# Fitting an antibody to an acidic helix and loop

How can an antibody grip a surface crowded with carboxylates, which are costly to strip of water? The site on this Bacteroidota acyl carrier protein combines an acidic loop with a helix bearing both charged and nonpolar side chains. All structures and binding effects described here are computed, and none is measured.

Target: MKEELLYKIAEILEEDEITIEDELNGFDEWDSLTGLSIIALVDSEYNKTLSNEQIKQFVTVGDLVAFILE

Starting antibody Fv: VH: EVQLVESGGGLVQPGGSLRLSCAASGFTSGSSKMNWVRQAPGKGLEWVSYIKVRSGKTYYADSVKGRFTISRDNAKNSLYLQMNSLRAEDTAVYYCARNEYVIVDLIVFSIIKYWGQGTLVTVSS VL: DIVMTQSPLSLPVTPGEPASISCRSSQSLLLSTGYNRLDWYLQKPGQSPQLLIYLASNRASGVPDRFSGSGSGTDFTLKISRVEAEDVGVYYCMQSLGLPTFGQGTRLEIK

Predicted starting complex, target first:
Amino acid sequence: MKEELLYKIAEILEEDEITIEDELNGFDEWDSLTGLSIIALVDSEYNKTLSNEQIKQFVTVGDLVAFILE
Amino acid sequence: EVQLVESGGGLVQPGGSLRLSCAASGFTSGSSKMNWVRQAPGKGLEWVSYIKVRSGKTYYADSVKGRFTISRDNAKNSLYLQMNSLRAEDTAVYYCARNEYVIVDLIVFSIIKYWGQGTLVTVSS
Amino acid sequence: DIVMTQSPLSLPVTPGEPASISCRSSQSLLLSTGYNRLDWYLQKPGQSPQLLIYLASNRASGVPDRFSGSGSGTDFTLKISRVEAEDVGVYYCMQSLGLPTFGQGTRLEIK
Repeated sequence: MKEELLYKIAEILEEDEITIEDELNGFDEWDSLTGLSIIALVDSEYNKTLSNEQIKQFVTVGDLVAFILE
Repeated sequence: EVQLVESGGGLVQPGGSLRLSCAASGFTSGSSKMNWVRQAPGKGLEWVSYIKVRSGKTYYADSVKGRFTISRDNAKNSLYLQMNSLRAEDTAVYYCARNEYVIVDLIVFSIIKYWGQGTLVTVSS
Repeated sequence: DIVMTQSPLSLPVTPGEPASISCRSSQSLLLSTGYNRLDWYLQKPGQSPQLLIYLASNRASGVPDRFSGSGSGTDFTLKISRVEAEDVGVYYCMQSLGLPTFGQGTRLEIK
């Protein structure tokens, strides 16, 4: 579950490596378009609603993963 | 089941152009990049170019910058290499290569894993 | 550009004996994660390259455990504990810290 989610986040961000300790704002590809892709992923595959306001509050990849999997 | 199949190689004169294609099939997981890698006869491997699958950003080795253009057709899951202003030193087998994600200690890495069989380009008078 | 240097360039080996191939990079390949952006490929005669080792020490799926990789920073080694006839081919190290670059290759031959 956690590994599968990390895999999908890496696909969206197109990074060569991603860890749970990485800060989201440190990725060049972290923007409103990739944020919308994350929201769509969470809704379609994890059956959760994630708002634009919530996504902006996450600091690390780990914060995002913890919210999605709780 | 996974396949990468290159095509479009052939004999061409210096200064000419050629377009290579690579068809991908059987892949069920995503990839970050698709690459062209070449190998001149009797020589080692030389990376040529990659394209990021989602963003479409392109990167080139200095030896081909301005002459080669990598592109991708999303609908056909196909990779292309447009080669212009060809030179004798461009003579090589051209491989299509695809990255795959791996996970180690909860870290995701992108690595080049899958290779096609190659297509030969010969640039000669 | 990151220059990758392999030695030896030619490696004749008696079947059943160990083999060792060295790869050196012009700058460190070590990530802050502790992993190294160094991969090994084997190209058997008449075939395409195939992945053997990724991130310096991880065997790719289907690769026999007689292959092992080690090293960190700028110095890396591929070892084959007991060479078999099917191991013949050219071995390449590759860095992917920057735009990919390969070593010159090490040709392994049985003799």

Numbering is sequential along each chain, and antibody residues are marked heavy or light. Initially, heavy CDR-H3 lies along the target's helix and loop, while heavy K33, heavy K57 and light R37 form salt bridges with target D16, E29 and E17, respectively. Each round changes the parent, the best design so far.

## CDR-H3 and neighboring CDR-H1

Round 1. Is S to N at heavy position 110 predicted to weaken binding?

Result: No, it is predicted to strengthen it, and the variant becomes the parent. Serine in this CDR-H3 position rests against target D16 and shares a backbone hydrogen bond with it. Asparagine keeps both contacts and adds another hydrogen bond to D16, plausibly because its amide reaches farther.

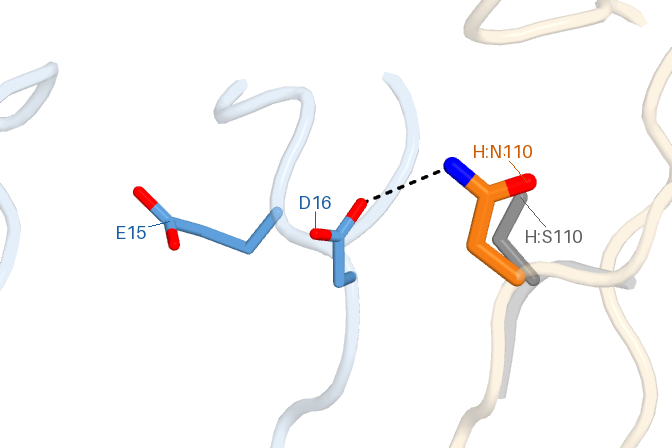
S to N at heavy 110 beside target E15 and D16, with the old side chain gray, the new one orange and the target blue. In every panel, a dashed line is a polar contact in that particular model; the description keeps to bonds found in a majority of the models.

Round 2. Would Y to E at heavy position 101 be expected to bind less well than the parent?

Result: Yes, weaker binding is predicted. Both side chains lie against target Y7, A10 and E11, but the hydrogen bond to the target backbone moves from A10 to E11. Heavy N110 also loses its added bond. Replacing an aromatic ring with a negative charge beside E11 probably outweighs the contacts gained elsewhere.

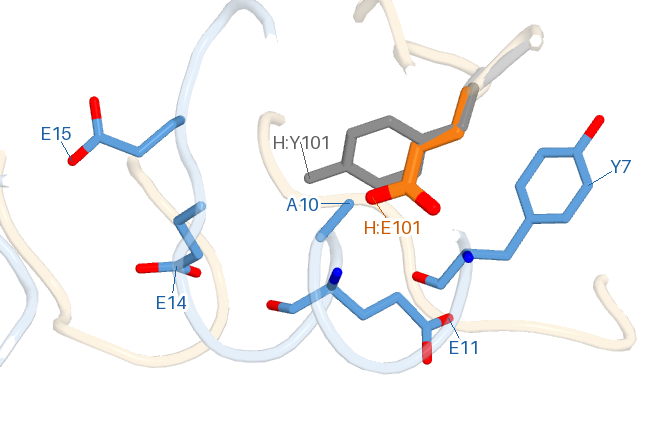
Y to E at heavy 101 among target Y7, A10, E11, E14 and E15.

Round 3. Are S to V at heavy position 31 and F to A at heavy position 109 a predicted upgrade?

Result: No, a predicted downgrade. Heavy 31, in CDR-H1, has no persistent target contact either way. Heavy F109 covers target E17, whereas alanine only grazes D16 and E17, and heavy N110's added bond disappears. Losing the ring is the likelier cause, though the changes are not separated.

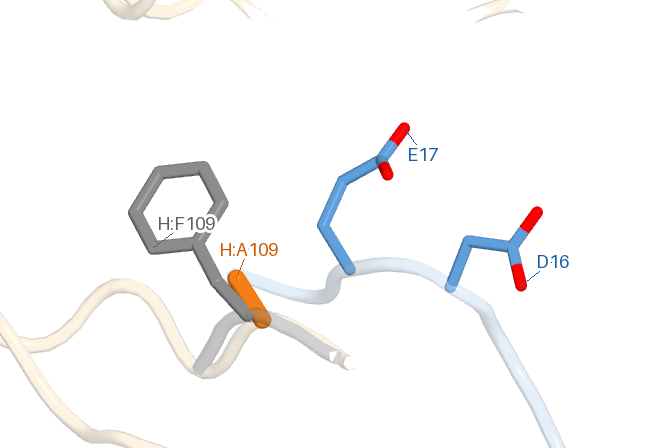
F to A at heavy 109 near target D16 and E17.

Round 4. Do Y to E at heavy position 101 and V to T at heavy position 102 weaken modelled binding?

Result: Yes, they do. Heavy E101 repeats its round 2 contacts, and heavy 102 just brushes target Y7 as either residue. Heavy N110 and light R37 each lose a hydrogen bond to target D16. Threonine evidently fails to rescue the glutamate.

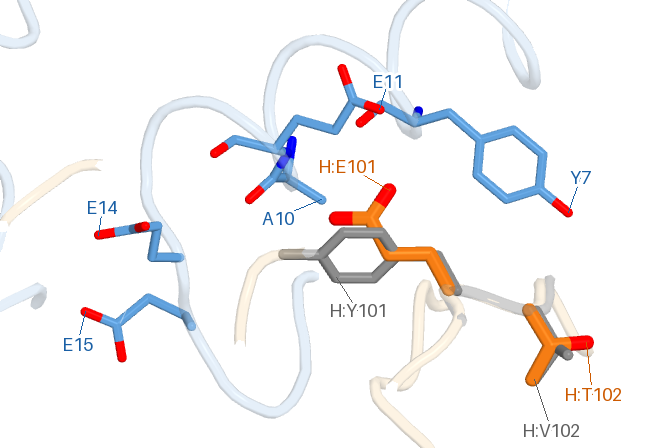
Y to E at heavy 101 and V to T at heavy 102, with target Y7, A10, E11, E14 and E15.

Round 5. Should G to S at heavy position 30 be expected to bind less well than the parent?

Result: No, comparable binding is expected, and the parent stays. The CDR-H1 glycine makes a backbone hydrogen bond to target E11, while serine holds no lasting contact. That bond apparently contributes little.

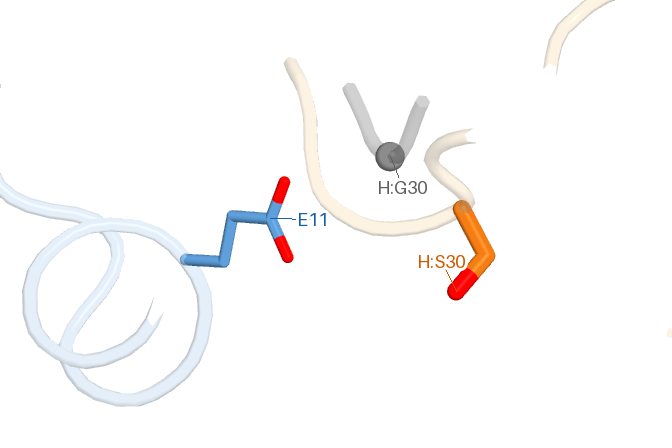
G to S at heavy 30 near target E11.

## The heavy loops along the helix and acidic loop

Round 6. Is combining S to Y at heavy position 32, S to T at heavy position 55 and L to I at heavy position 106 a predicted upgrade?

Result: No, it is a large predicted downgrade, with no reliably modelled complex. In the parent, heavy S32 grazes target E14, heavy S55 in CDR-H2 hydrogen-bonds to E14 twice, and heavy L106 meets target K2. Crowding around E14 is plausible, but no single change can be blamed.

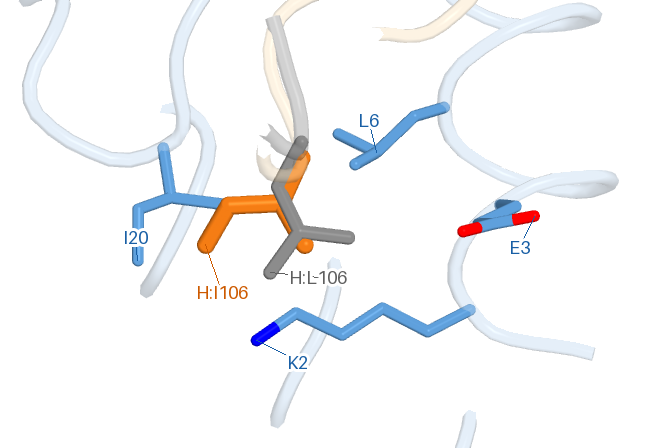
L to I at heavy 106 with target K2, E3, L6 and I20.

Round 7. Are L to I at heavy position 106 and I to N at heavy position 107 predicted to weaken binding?

Result: Yes, they are. Heavy 106 leaves target K2 to touch I20 and make a backbone hydrogen bond to T19. Heavy 107 trades its packing against T19 for a hydrogen bond, and heavy I103 loses target Y7. The new polar contacts may not repay the lost nonpolar ones.

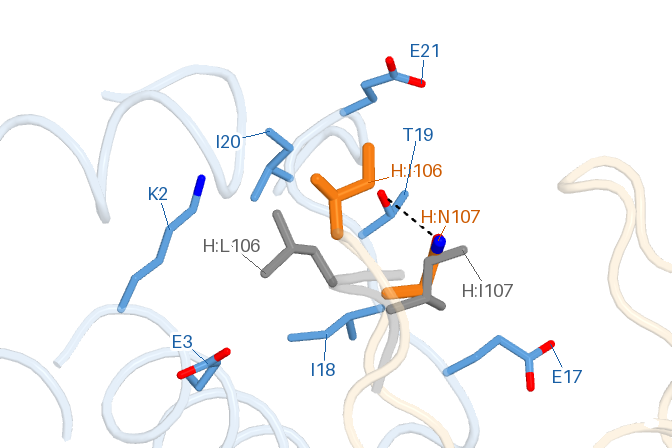
L to I at heavy 106 and I to N at heavy 107, near target K2, E3 and E17 through E21.

Round 8. Is poorer binding expected from N to H at heavy position 110?

Result: Yes, poorer binding is expected. Histidine keeps the backbone bond and packing with target D16 but, like serine, lacks the additional hydrogen bond. Its rigid ring presumably cannot position a donor as the amide does.

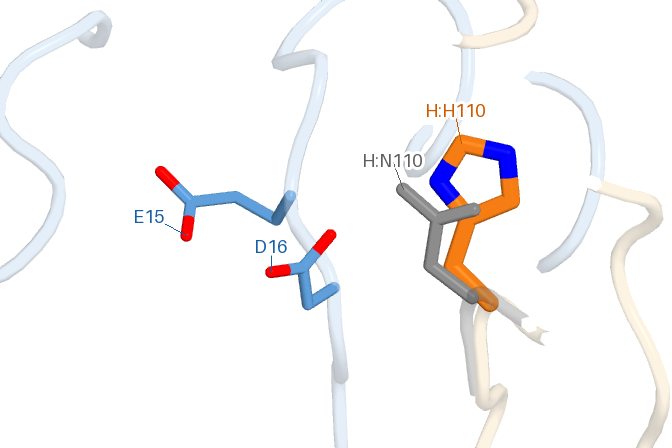
N to H at heavy 110 beside target E15 and D16.

Round 9. Is I to F at heavy position 103 a predicted upgrade?

Result: No, it is a sideways move in the model, so isoleucine stays. Both residues contact target E3 and Y7. Phenylalanine adds target L6 and a backbone hydrogen bond to Y7, but heavy L106 loses target K2, so gains and losses may cancel.

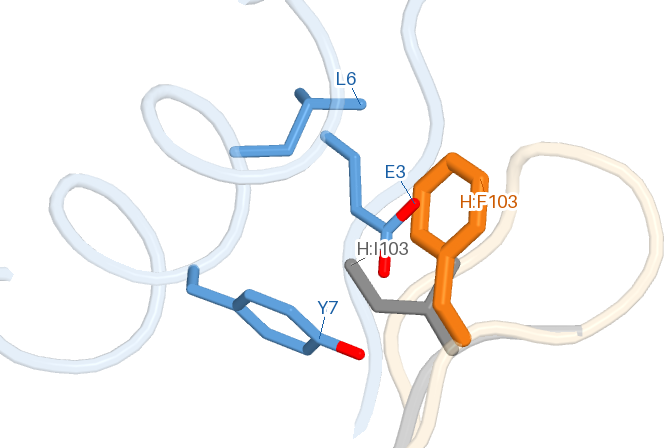
I to F at heavy 103 against target E3, L6 and Y7.

## Where CDR-H3 meets the target backbone

Round 10. Do I to V at heavy position 107, V to I at heavy position 108 and L to V at light position 31 weaken computed binding?

Result: Yes, they do. Heavy 107 keeps target T19 and adds E17. Heavy 108 keeps target L6, A10 and its backbone bond with I18, and adds Y7. Light 31, in CDR-L1, stays against target E17. Although heavy N110's added bond is lost, the contacts offer no clear explanation.

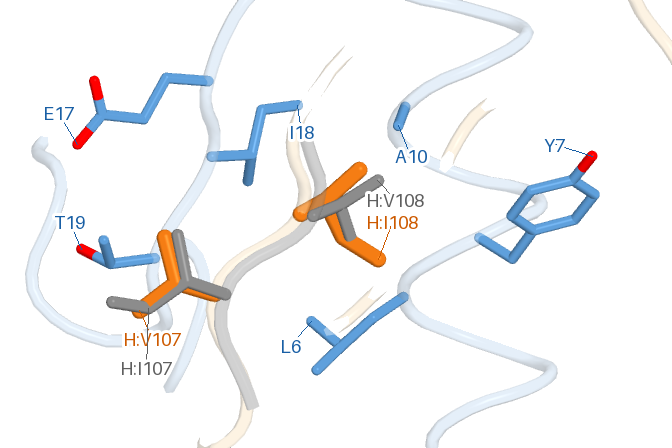
I to V at heavy 107 and V to I at heavy 108, with target L6, Y7, A10 and E17 through T19.

Round 11. Is weaker binding predicted with V to Q at heavy position 108 and L to D at light position 31?

Result: Yes, far weaker binding is predicted, and no dependable pose emerges. Glutamine would bring a long polar side chain to the nonpolar patch at target L6 and A10, while aspartate would put negative charge beside target E17. Either could be responsible.

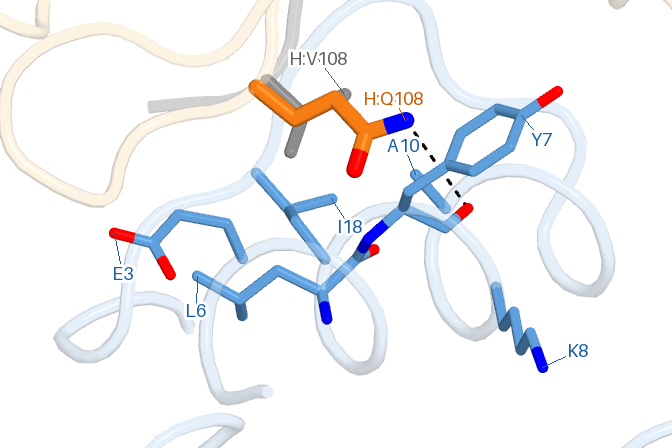
V to Q at heavy 108 with target E3, L6, Y7, K8, A10 and I18.

Round 12. Are V to L at heavy position 53 and V to A at heavy position 108 a predicted upgrade?

Result: Yes, a predicted upgrade, and both pass into the new parent. Heavy 53, in CDR-H2, retains its backbone bond to target E14. Heavy A108 gives up target A10 but keeps L6 and the I18 bond. Heavy S32 and K52 gain contacts with E14, and heavy Y101 bonds to the target E15 backbone, although heavy N110's added bond goes. The loops may settle better around E14, but neither change is tested alone.

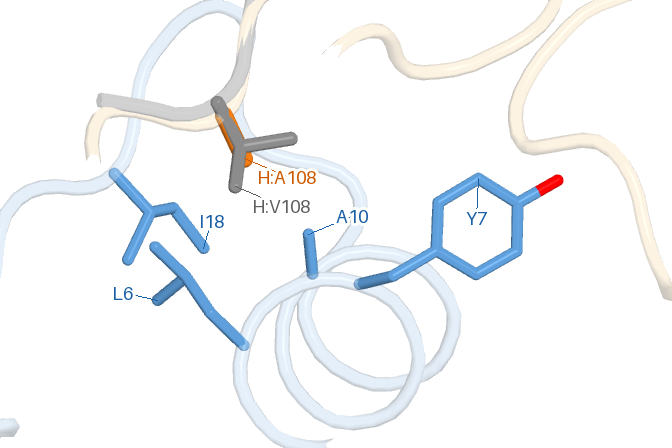
V to A at heavy 108 beside target L6, Y7, A10 and I18.

## CDR-H1, CDR-H3 and the light chain

Round 13. Are G to H at heavy position 30, A to H at heavy position 108 and F to K at heavy position 109 predicted to weaken binding?

Result: Yes, severely, and the model cannot place the antibody with confidence. In the parent, heavy G30 skims target E11, heavy A108 sits against target L6, and heavy F109 covers target E17. Histidine may be too bulky and polar at 108, though the other changes could contribute.

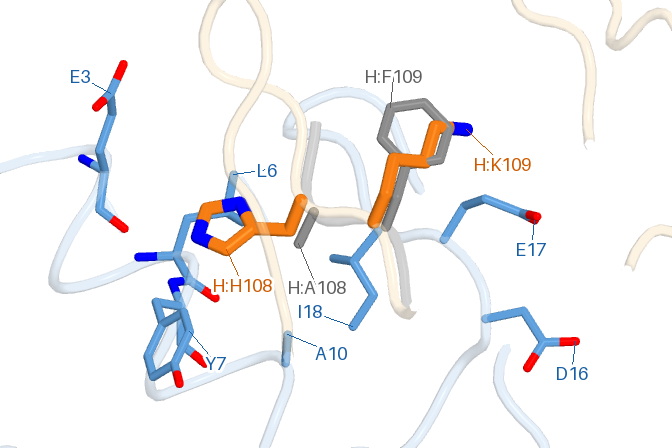
A to H at heavy 108 and F to K at heavy 109, laid onto the parent's pose beside target E3, L6, Y7, A10 and D16 through I18.

Round 14. Would the variant with G to Y at heavy position 30 and L to S at light position 31 be expected to bind less well than the parent?

Result: No, comparable binding is expected, and the parent stands. Where glycine hardly reaches target E11, tyrosine spreads over E4, Y7, K8 and E11 and hydrogen-bonds to E4. Light 31 exchanges packing on target E17 for a hydrogen bond, while heavy Y101 loses packing with target E11 and E15. These losses may offset the gains.

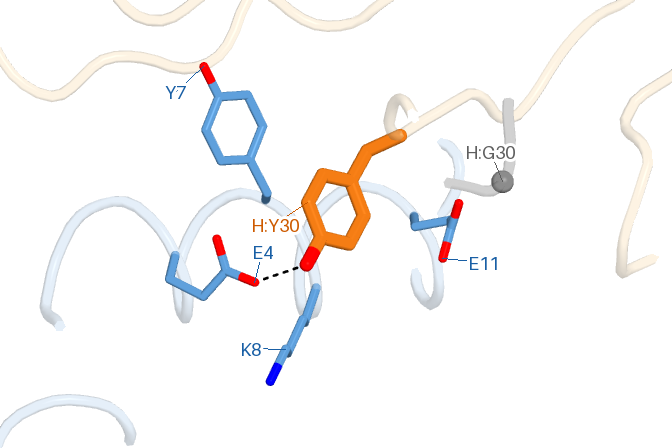
G to Y at heavy 30 with target E4, Y7, K8 and E11, the parent laid onto the new pose.

Round 15. Is combining G to Y at heavy position 30, A to V at heavy position 108 and G to E at light position 98 a predicted upgrade?

Result: Yes, it is a predicted upgrade, and all three are kept. Heavy Y30 again bonds to target E4 and covers Y7, K8 and E11, while heavy V108 recovers target A10. Heavy S31 gains a backbone bond to E11, and heavy N110 regains its bond to target D16. Light 98, in CDR-L3, makes no sustained target contact either way. Broader coverage of the helix may explain the gain, but individual contributions remain unresolved.

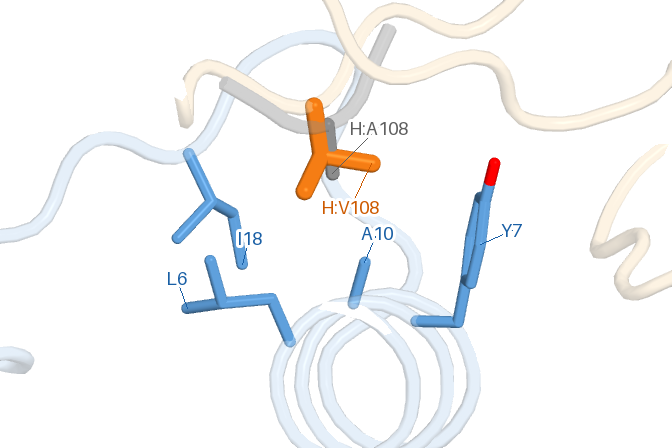
A to V at heavy 108 beside target L6, Y7, A10 and I18.

## The resulting interface

The round 15 design is the best overall, with a confidently modelled interface and far better predicted binding than the start. It carries heavy Y30, L53 and N110 and light E98.

Final design: VH: EVQLVESGGGLVQPGGSLRLSCAASGFTSYSSKMNWVRQAPGKGLEWVSYIKLRSGKTYYADSVKGRFTISRDNAKNSLYLQMNSLRAEDTAVYYCARNEYVIVDLIVFNIIKYWGQGTLVTVSS VL: DIVMTQSPLSLPVTPGEPASISCRSSQSLLLSTGYNRLDWYLQKPGQSPQLLIYLASNRASGVPDRFSGSGSGTDFTLKISRVEAEDVGVYYCMQSLELPTFGQGTRLEIK

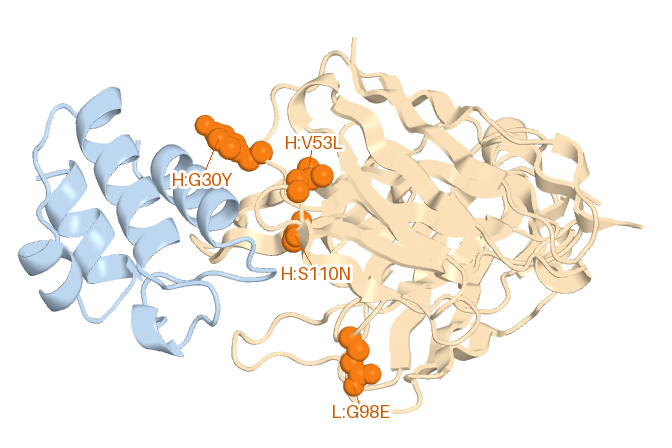
The whole final complex, with the target pale blue, the antibody pale orange and side chains differing from the start as orange spheres.

What does this target want? Along its helix, the predictions favor tyrosine at heavy 101, isoleucine or phenylalanine at heavy 103, and small nonpolar valine or alanine at heavy 108. Tyrosine at heavy 30 extends that coverage, though its benefit is never isolated.

Along the acidic loop, they favor asparagine at heavy 110 over serine or histidine. The best design also keeps nonpolar heavy I107, heavy F109 and light L31, backbone bonds from heavy 108 and 110 to target I18 and D16, and the CDR-H2 bonds to target E14. Heavy K33, K52 and K57 and light R37 supply salt bridges, although no round changes them.

The predictions argue against glutamate at heavy 101 and, less certainly, against larger polar residues at heavy 108, an acid at light 31, or loss of the ring at heavy 109.